Designing a minibinder against a HEPN AbiU2-like protein

Target, a HEPN AbiU2-like domain-containing protein from Nitrospiraceae: MTDLDAVLNAHQASLDCLNIVGDLLEKSRKSAIFHNTIFFNKSLEQAQHLLLSSKEELADSVIVSLLSTFERIVFDHLGSSGKTKDQGLNDVIKHFKKRVSTRTYRDAELLCGYRHWVAHGKRWPQPSAADPANTHKCLTDFLKQARLM

Starting binder, 65 residues: DFFSPSLLRQLERPVERALRSGPEVRRAVERFIDVFARLAREELGPDSPYYRAFERFAERLRRAS

Modelled complex:
């Protein structure tokens, strides 16, 4: 099990809990379970909106965490070969351009753009689609093709 | 009803996924389950099969930590 797997598992466990909250909001919105939560005293529509926003923020946080973990994995390998700490995620991906398929390289570049967009508060139109599962698959494929796993 | 077999089944998967994750996630899912356990104990009593099931989930997470 890789550190990327642990990050995805954390996301999926958290998302399962949010889905349970969603079911409970539909069945028992007035339950005491919600008294000290952001769902207290909300209409069903308001509560569902808050839940969807929470899922979106969770997904973005996980995508960023997957990319940071991936960056660390690669730098740990390159650090053994004397690479500098000045390099960023884009430099990491470019370093292995010839070792990975064109598709995997392009998907990794799109994920870098997505992280940049998230990190700057989504101030311009969304540059690409991303989700935790597809991010995990892309980064895992990249590591396999680059022979870092 | 709030306490149902469906709720127990829904909790199985996040527990299993948390067991395959780090201690921070295990603790977070444990705290989530503790809310249900406390409510079940207060409303149904300590002999309730729901309270006992929630406590078993929480104990699995504590043992893994």
């Amino acid at each position: 099990m890789t550190d990327l797997d642990a990050v995805l598992n954390a996301h999926q466990a958290s998302l399962d809990c949010l889905n349970i909250v969603g079911d409970l909001l539909e069945k028992s919105r007035k339950s005491a379970i919600f008294h000290n939560t952001i769902f207290f005293n909300k209409s069903l529509e308001q509560a569902q909106h808050l839940l969807l926003s929470s899922k979106e923020e969770l997904a973005d946080s996980v995508i960023v965490s997957l990319l940071s973990t991936f960056e660390r994995i690669v730098f740990d390998h390159l650090g053994s070969s004397g690479k500098t700490k000045d390099q960023g995620l884009n430099d990491v991906i470019k370093h292995f351009k010839k070792r990975v398929s064109t598709r995997t390289y392009r998907d990794a570049e799109l994920l870098c753009g997505y992280r940049h967009w998230v990190a700057h508060g989504k101030r311009w139109p969304q540059p690409s689609a991303a989700d935790p599962a597809n991010t995990h698959k892309c980064l895992t494929d990249f590591l396999k093709q680059a022979r870092l796993m | 009803d709030f306490f149902s077999p469906s709720l127990l089944r829904q909790l199985e998967r996040p527990v299993e996924r948390a067991l395959r994750s780090g201690p921070e996630v295990r603790r977070a899912v444990e705290r989530f389950i503790d809310v249900f356990a406390r409510l079940a104990r207060e409303e149904l009593g300590p002999d309730s099969p729901y309270y006992r099931a929630f406590e078993r989930f929480a104990e699995r997470l504590r043992r893994a930590s």

The site lay near the target's N-terminus and was mostly helical. It offered small residues (A10, A13, C17), larger hydrophobic ones (I20, V21, L24, I33), polar N9 and Q12, and acidic D16 and D23. All structures and binding outcomes here were computed, not measured.

The starting binder, which had no reliably placed pose, served as the current lead. The first design carried F32G in its second helix, and computed binding went down. With neither version docked convincingly, contacts could not explain this, though glycine generally destabilizes helices.

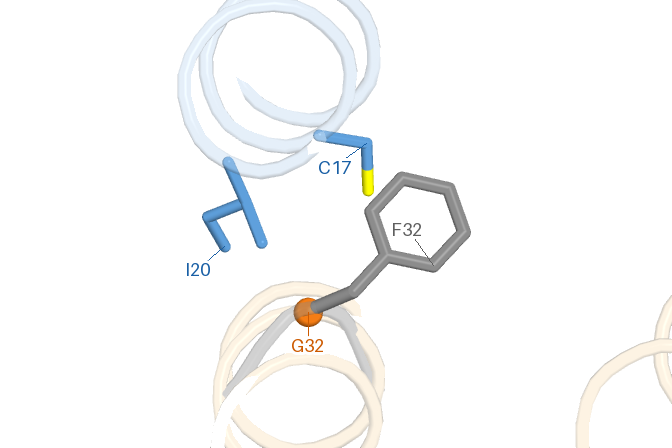
F32G near target C17 and I20, with the old binder laid onto the new pose; close-ups show old side chains gray, new ones orange and target residues blue. Each close-up shows one of several predicted models, with close polar atoms joined by dashes; the text goes by what most predictions agree on, which may be fewer bonds.

P14K, in the first helix, lowered computed binding. The pose stayed uncertain with lysine in place of proline, so no interaction could be blamed.

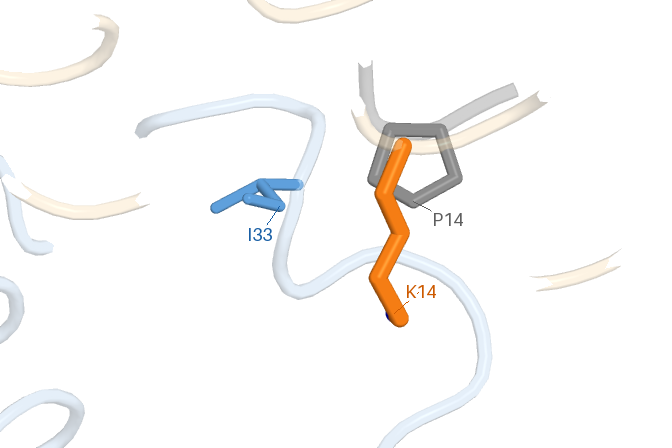
P14K near target I33, with the old binder laid onto the new pose.

With L11M+R13N+R17D+A18Y, computed binding fell. These mutations made the first helix less positive, but there was still no dependable interface to interpret.

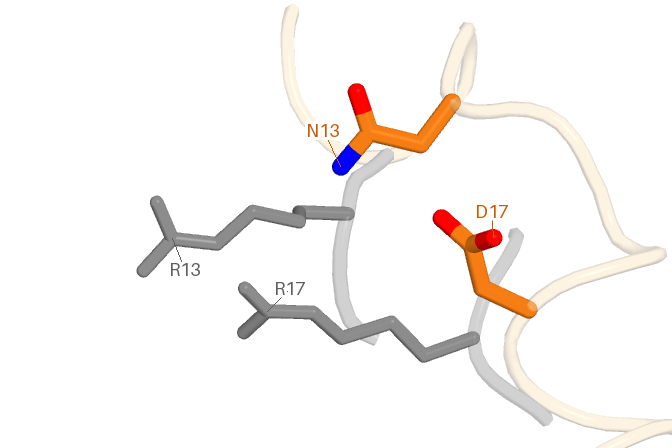
R17D and R13N, with the old binder laid onto the new pose and no target residue close enough to draw.

F36R sent computed binding down. A charge replaced an aromatic ring in the second helix, again without a settled pose, and the starting binder remained the current lead.

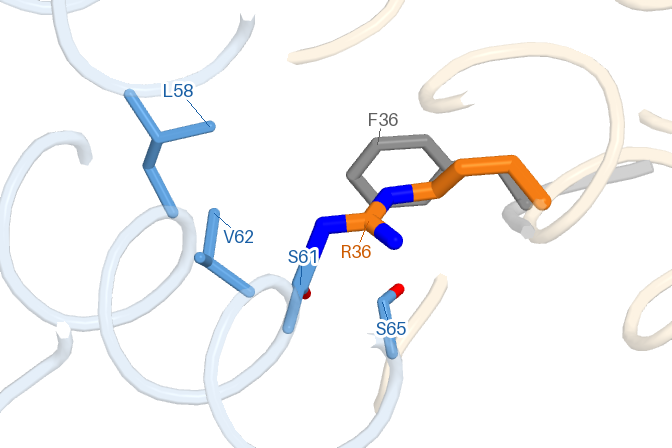
F36R near target L58, S61, V62 and S65, with the old binder laid onto the new pose.

F2I, in the binder's N-terminal loop, raised computed binding sharply. A defined pose emerged, with the isoleucine against target L24 and I33 and both the first and second helices engaging the site. A compact, branched side chain may have fitted this hydrophobic patch better than a ring. This design became the current lead.

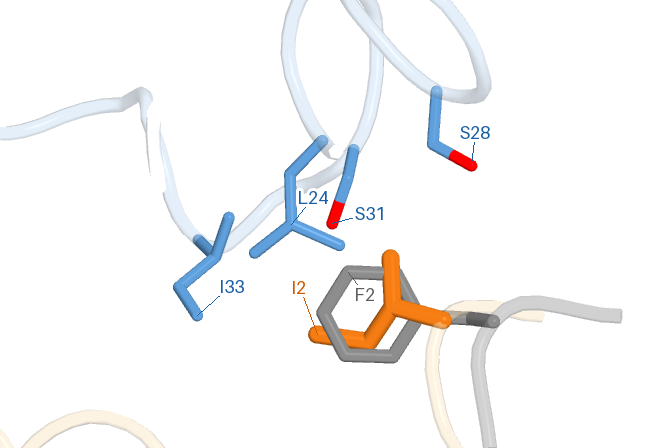
F2I with target L24, S28, S31 and I33.

F32M brought computed binding down steeply. Binder F32 had rested on target C17, I20 and V21, and with methionine the pose became uncertain. A flexible chain probably could not replace the broad, rigid ring.

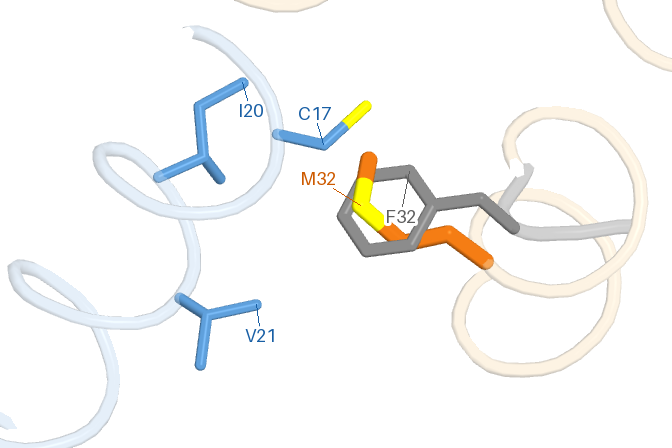
F32M with target C17, I20 and V21.

For R13K+V25R+F36L+E43D, computed binding dropped far, and no reliable pose remained. Binder R13 had formed a salt bridge with target D16, V25 had met target A10, F36 had covered target L24 and I33, and E43 had grazed target A32. Arginine might have been too bulky beside A10, but this design could not separate the causes.

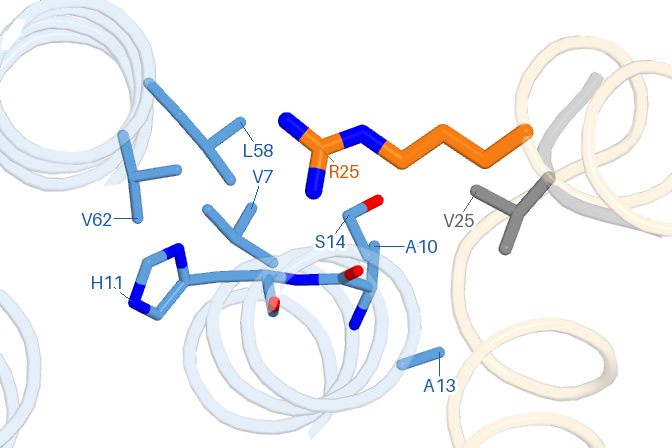
V25R, with the variant laid onto the earlier pose, amid target V7, A10, H11, A13, S14, L58 and V62.

L7A+Q10Y+R13Q+L39E also cut computed binding heavily. Binder L7 had only brushed target I20, whereas Q10 had leaned on it and hydrogen-bonded to target D23. The mutations also removed the charge facing target D16 and put an acid where L39 had touched target I33. Any of these could have unsettled the pose, which was no longer clear.

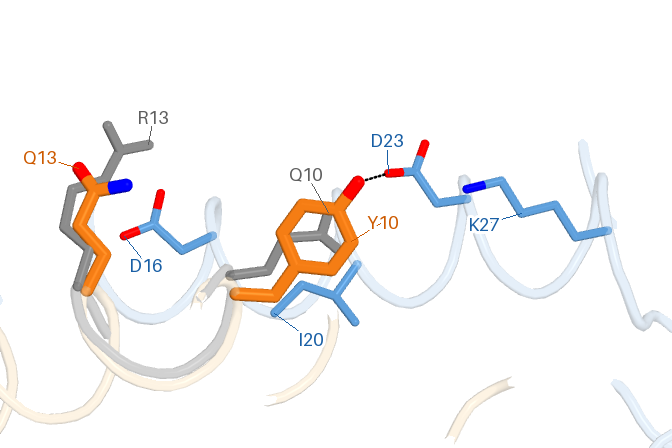
Q10Y and R13Q with target D16, I20, D23 and K27.

After E43Y, computed binding went down a long way and the binder lost its defined placement. The glutamate, in the second helix, had made only glancing contact with target A32, too little to explain so large an effect.

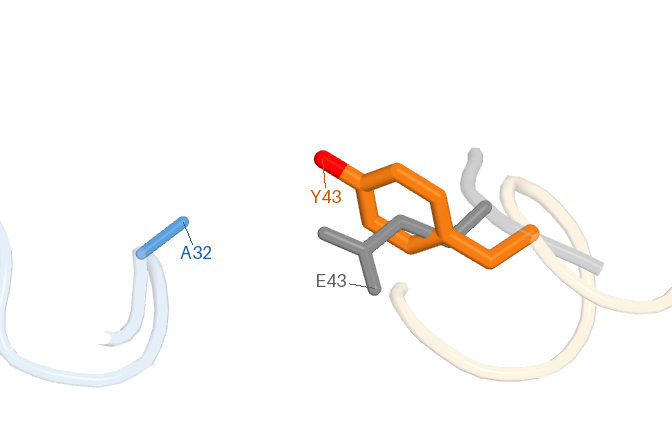
E43Y beside target A32.

Q10L produced a large fall in computed binding. Leucine kept the packing on target I20 but could not hydrogen-bond to target D23. Farther along, binder R17 and S21 lost their hold on target N9. Position 10 seemed to need a polar tip as well as a nonpolar stem.

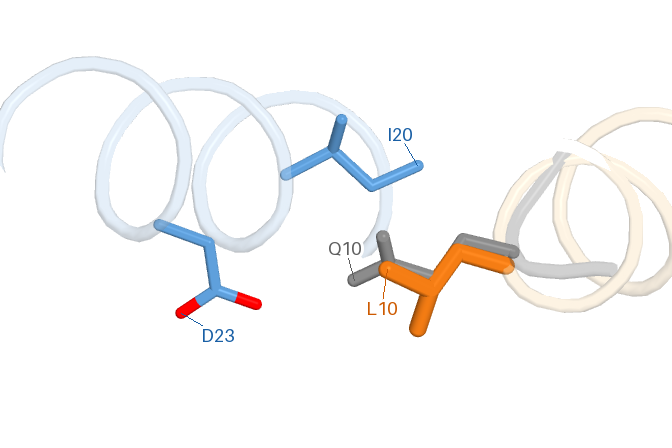
Q10L with target I20 and D23.

D1T reduced computed binding greatly. The terminal aspartate had just reached target S28, while threonine made no lasting contact. Binder R17 and S21 again let go of target N9, although the contacts did not show how so distant a mutation caused this.

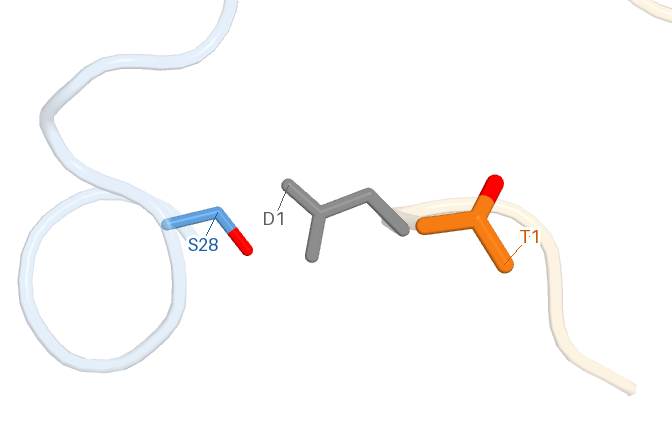
D1T beside target S28.

Computed binding with R13Y+V25I+F32I+L39Q was far lower, and the pose was unresolved. The design gave up the charge that paired with target D16 and the ring over target C17, I20 and V21, while altering the side chains facing target A10 and I33. No single mutation could be held responsible.

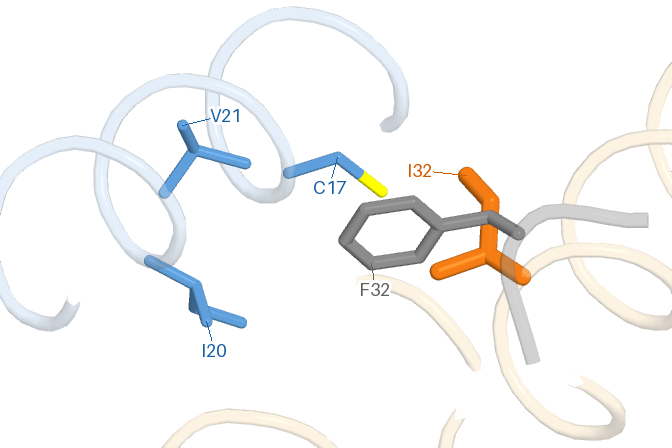
F32I with target C17, I20 and V21.

Q10P+P14I+R17Y+S21D drove computed binding well down, leaving no trustworthy pose. Binder Q10 had bonded to target D23, P14 had sat on target A13, D16 and C17, and R17 and S21 had both bonded to target N9. Besides changing all these side chains, the design put a new proline in the first helix, which might have distorted it.

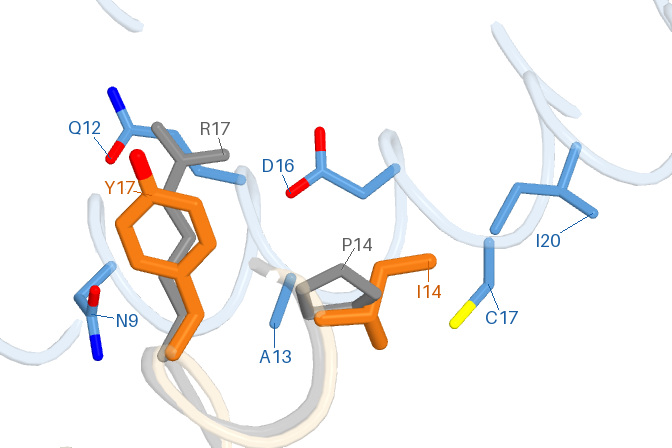
R17Y and P14I, with the variant laid onto the earlier pose, near target N9, Q12, A13, D16, C17 and I20.

P14Y alone took computed binding down by a wide margin and left the docking uncertain. Proline had nestled against target A13, D16 and C17, where the helices came close. Tyrosine was probably too large for the gap, consistent with the earlier designs that put lysine or isoleucine here.

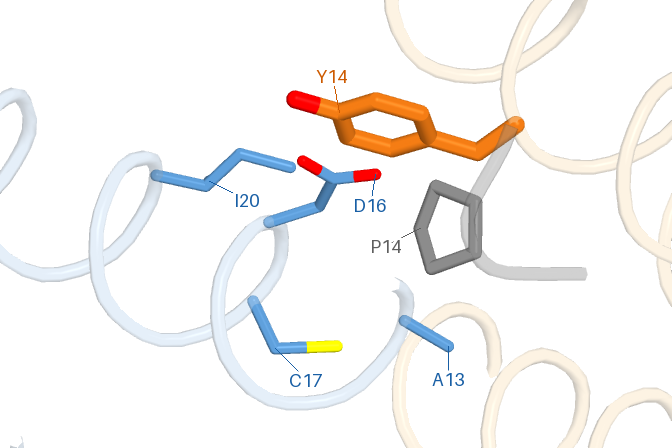
P14Y with target A13, D16, C17 and I20.

Under L7H+L11M+R13H+F32Y, computed binding sank steeply, with no clear pose. Binder L11 and, marginally, L7 had touched target I20. Histidine at 13 was unlikely to sustain the salt bridge to target D16, and tyrosine added a hydroxyl at the hydrophobic patch under F32. Their separate effects remained unknown.

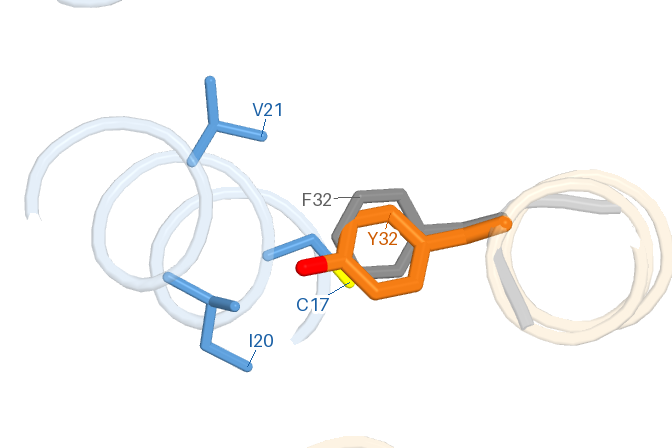
F32Y, with the variant laid onto the earlier pose, near target C17, I20 and V21.

F36L, now on its own, lowered computed binding greatly. Leucine still touched target I33 but no longer reached target L24. Binder V29 gained contact with target C17, yet P14 lost it, and binder I2 and L39 came off target I33. The larger ring apparently supported the packing around it. The F2I design was still the current lead.

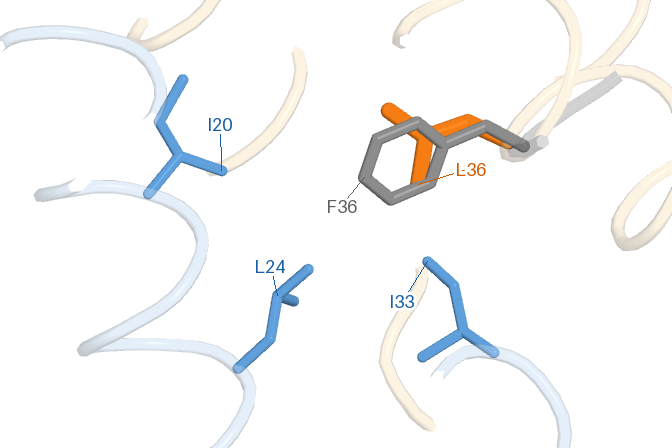
F36L with target I20, L24 and I33.

With R17T, in the first helix, computed binding went up. Arginine had touched target N9, Q12 and A13, with a backbone hydrogen bond to N9 and a salt bridge to D16. Threonine kept only the packing on N9 and A13. Binder P14 also lost target C17, and S21 its bond to target N9. These losses did not explain the gain, though a short side chain may have sat more easily here while binder R13 still paired with D16. The design became the current lead.

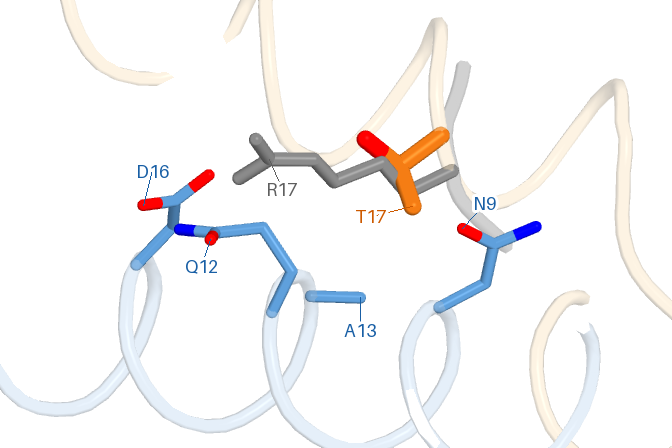
R17T with target N9, Q12, A13 and D16.

Q10R+R20L+S21A+L39Q increased computed binding. Arginine at 10 kept the packing on target I20 and turned the hydrogen bond with target D23 into a salt bridge. Binder R20 had scarcely met target M1, whereas leucine lay against M1 and N9, with a backbone hydrogen bond to N9. Alanine at 21 settled on target N9 and A10, and glutamine at 39 kept the contact with target I33. Elsewhere, binder T17 gained target Q12 and V29 gained target C17, while F36 lost target I33. Charge pairing and closer packing were both plausible contributors, but no mutation was isolated. All four were kept.

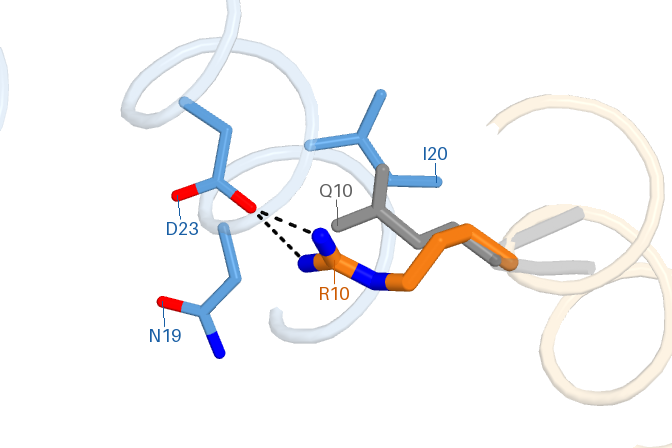
Q10R with target N19, I20 and D23.

The best design overall thus carried F2I+Q10R+R17T+R20L+S21A+L39Q, with a confidently predicted interface and computed binding far above the start.

Its sequence was: DIFSPSLLRRLERPVETALLAGPEVRRAVERFIDVFARQAREELGPDSPYYRAFERFAERLRRAS

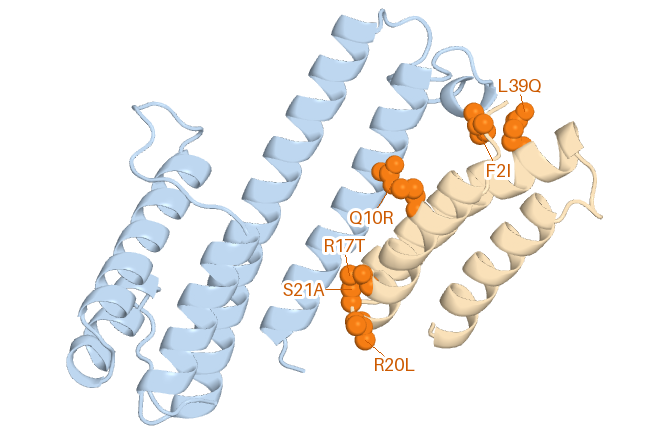
The final complex, with the target pale blue, the binder pale orange and side chains that differ from the start as orange spheres.

The predictions favored a hydrophobic center, with isoleucine at binder position 2 against target L24 and I33, phenylalanine at 32 over target C17, I20 and V21, and phenylalanine at 36 on target L24. Beside it, arginines at 10 and 13 paired with target D23 and D16, though neither arginine's contribution was tested alone. Along the target's N9 to A13 stretch, the favored design used compact side chains (P14, T17, A21 and V25), with binder L20 reaching target M1. The predictions argued against replacing either central phenylalanine, enlarging position 14 or making position 10 purely hydrophobic. They also favored keeping binder D1 and E43, whose faint contacts were a poor guide to how much changing them cost.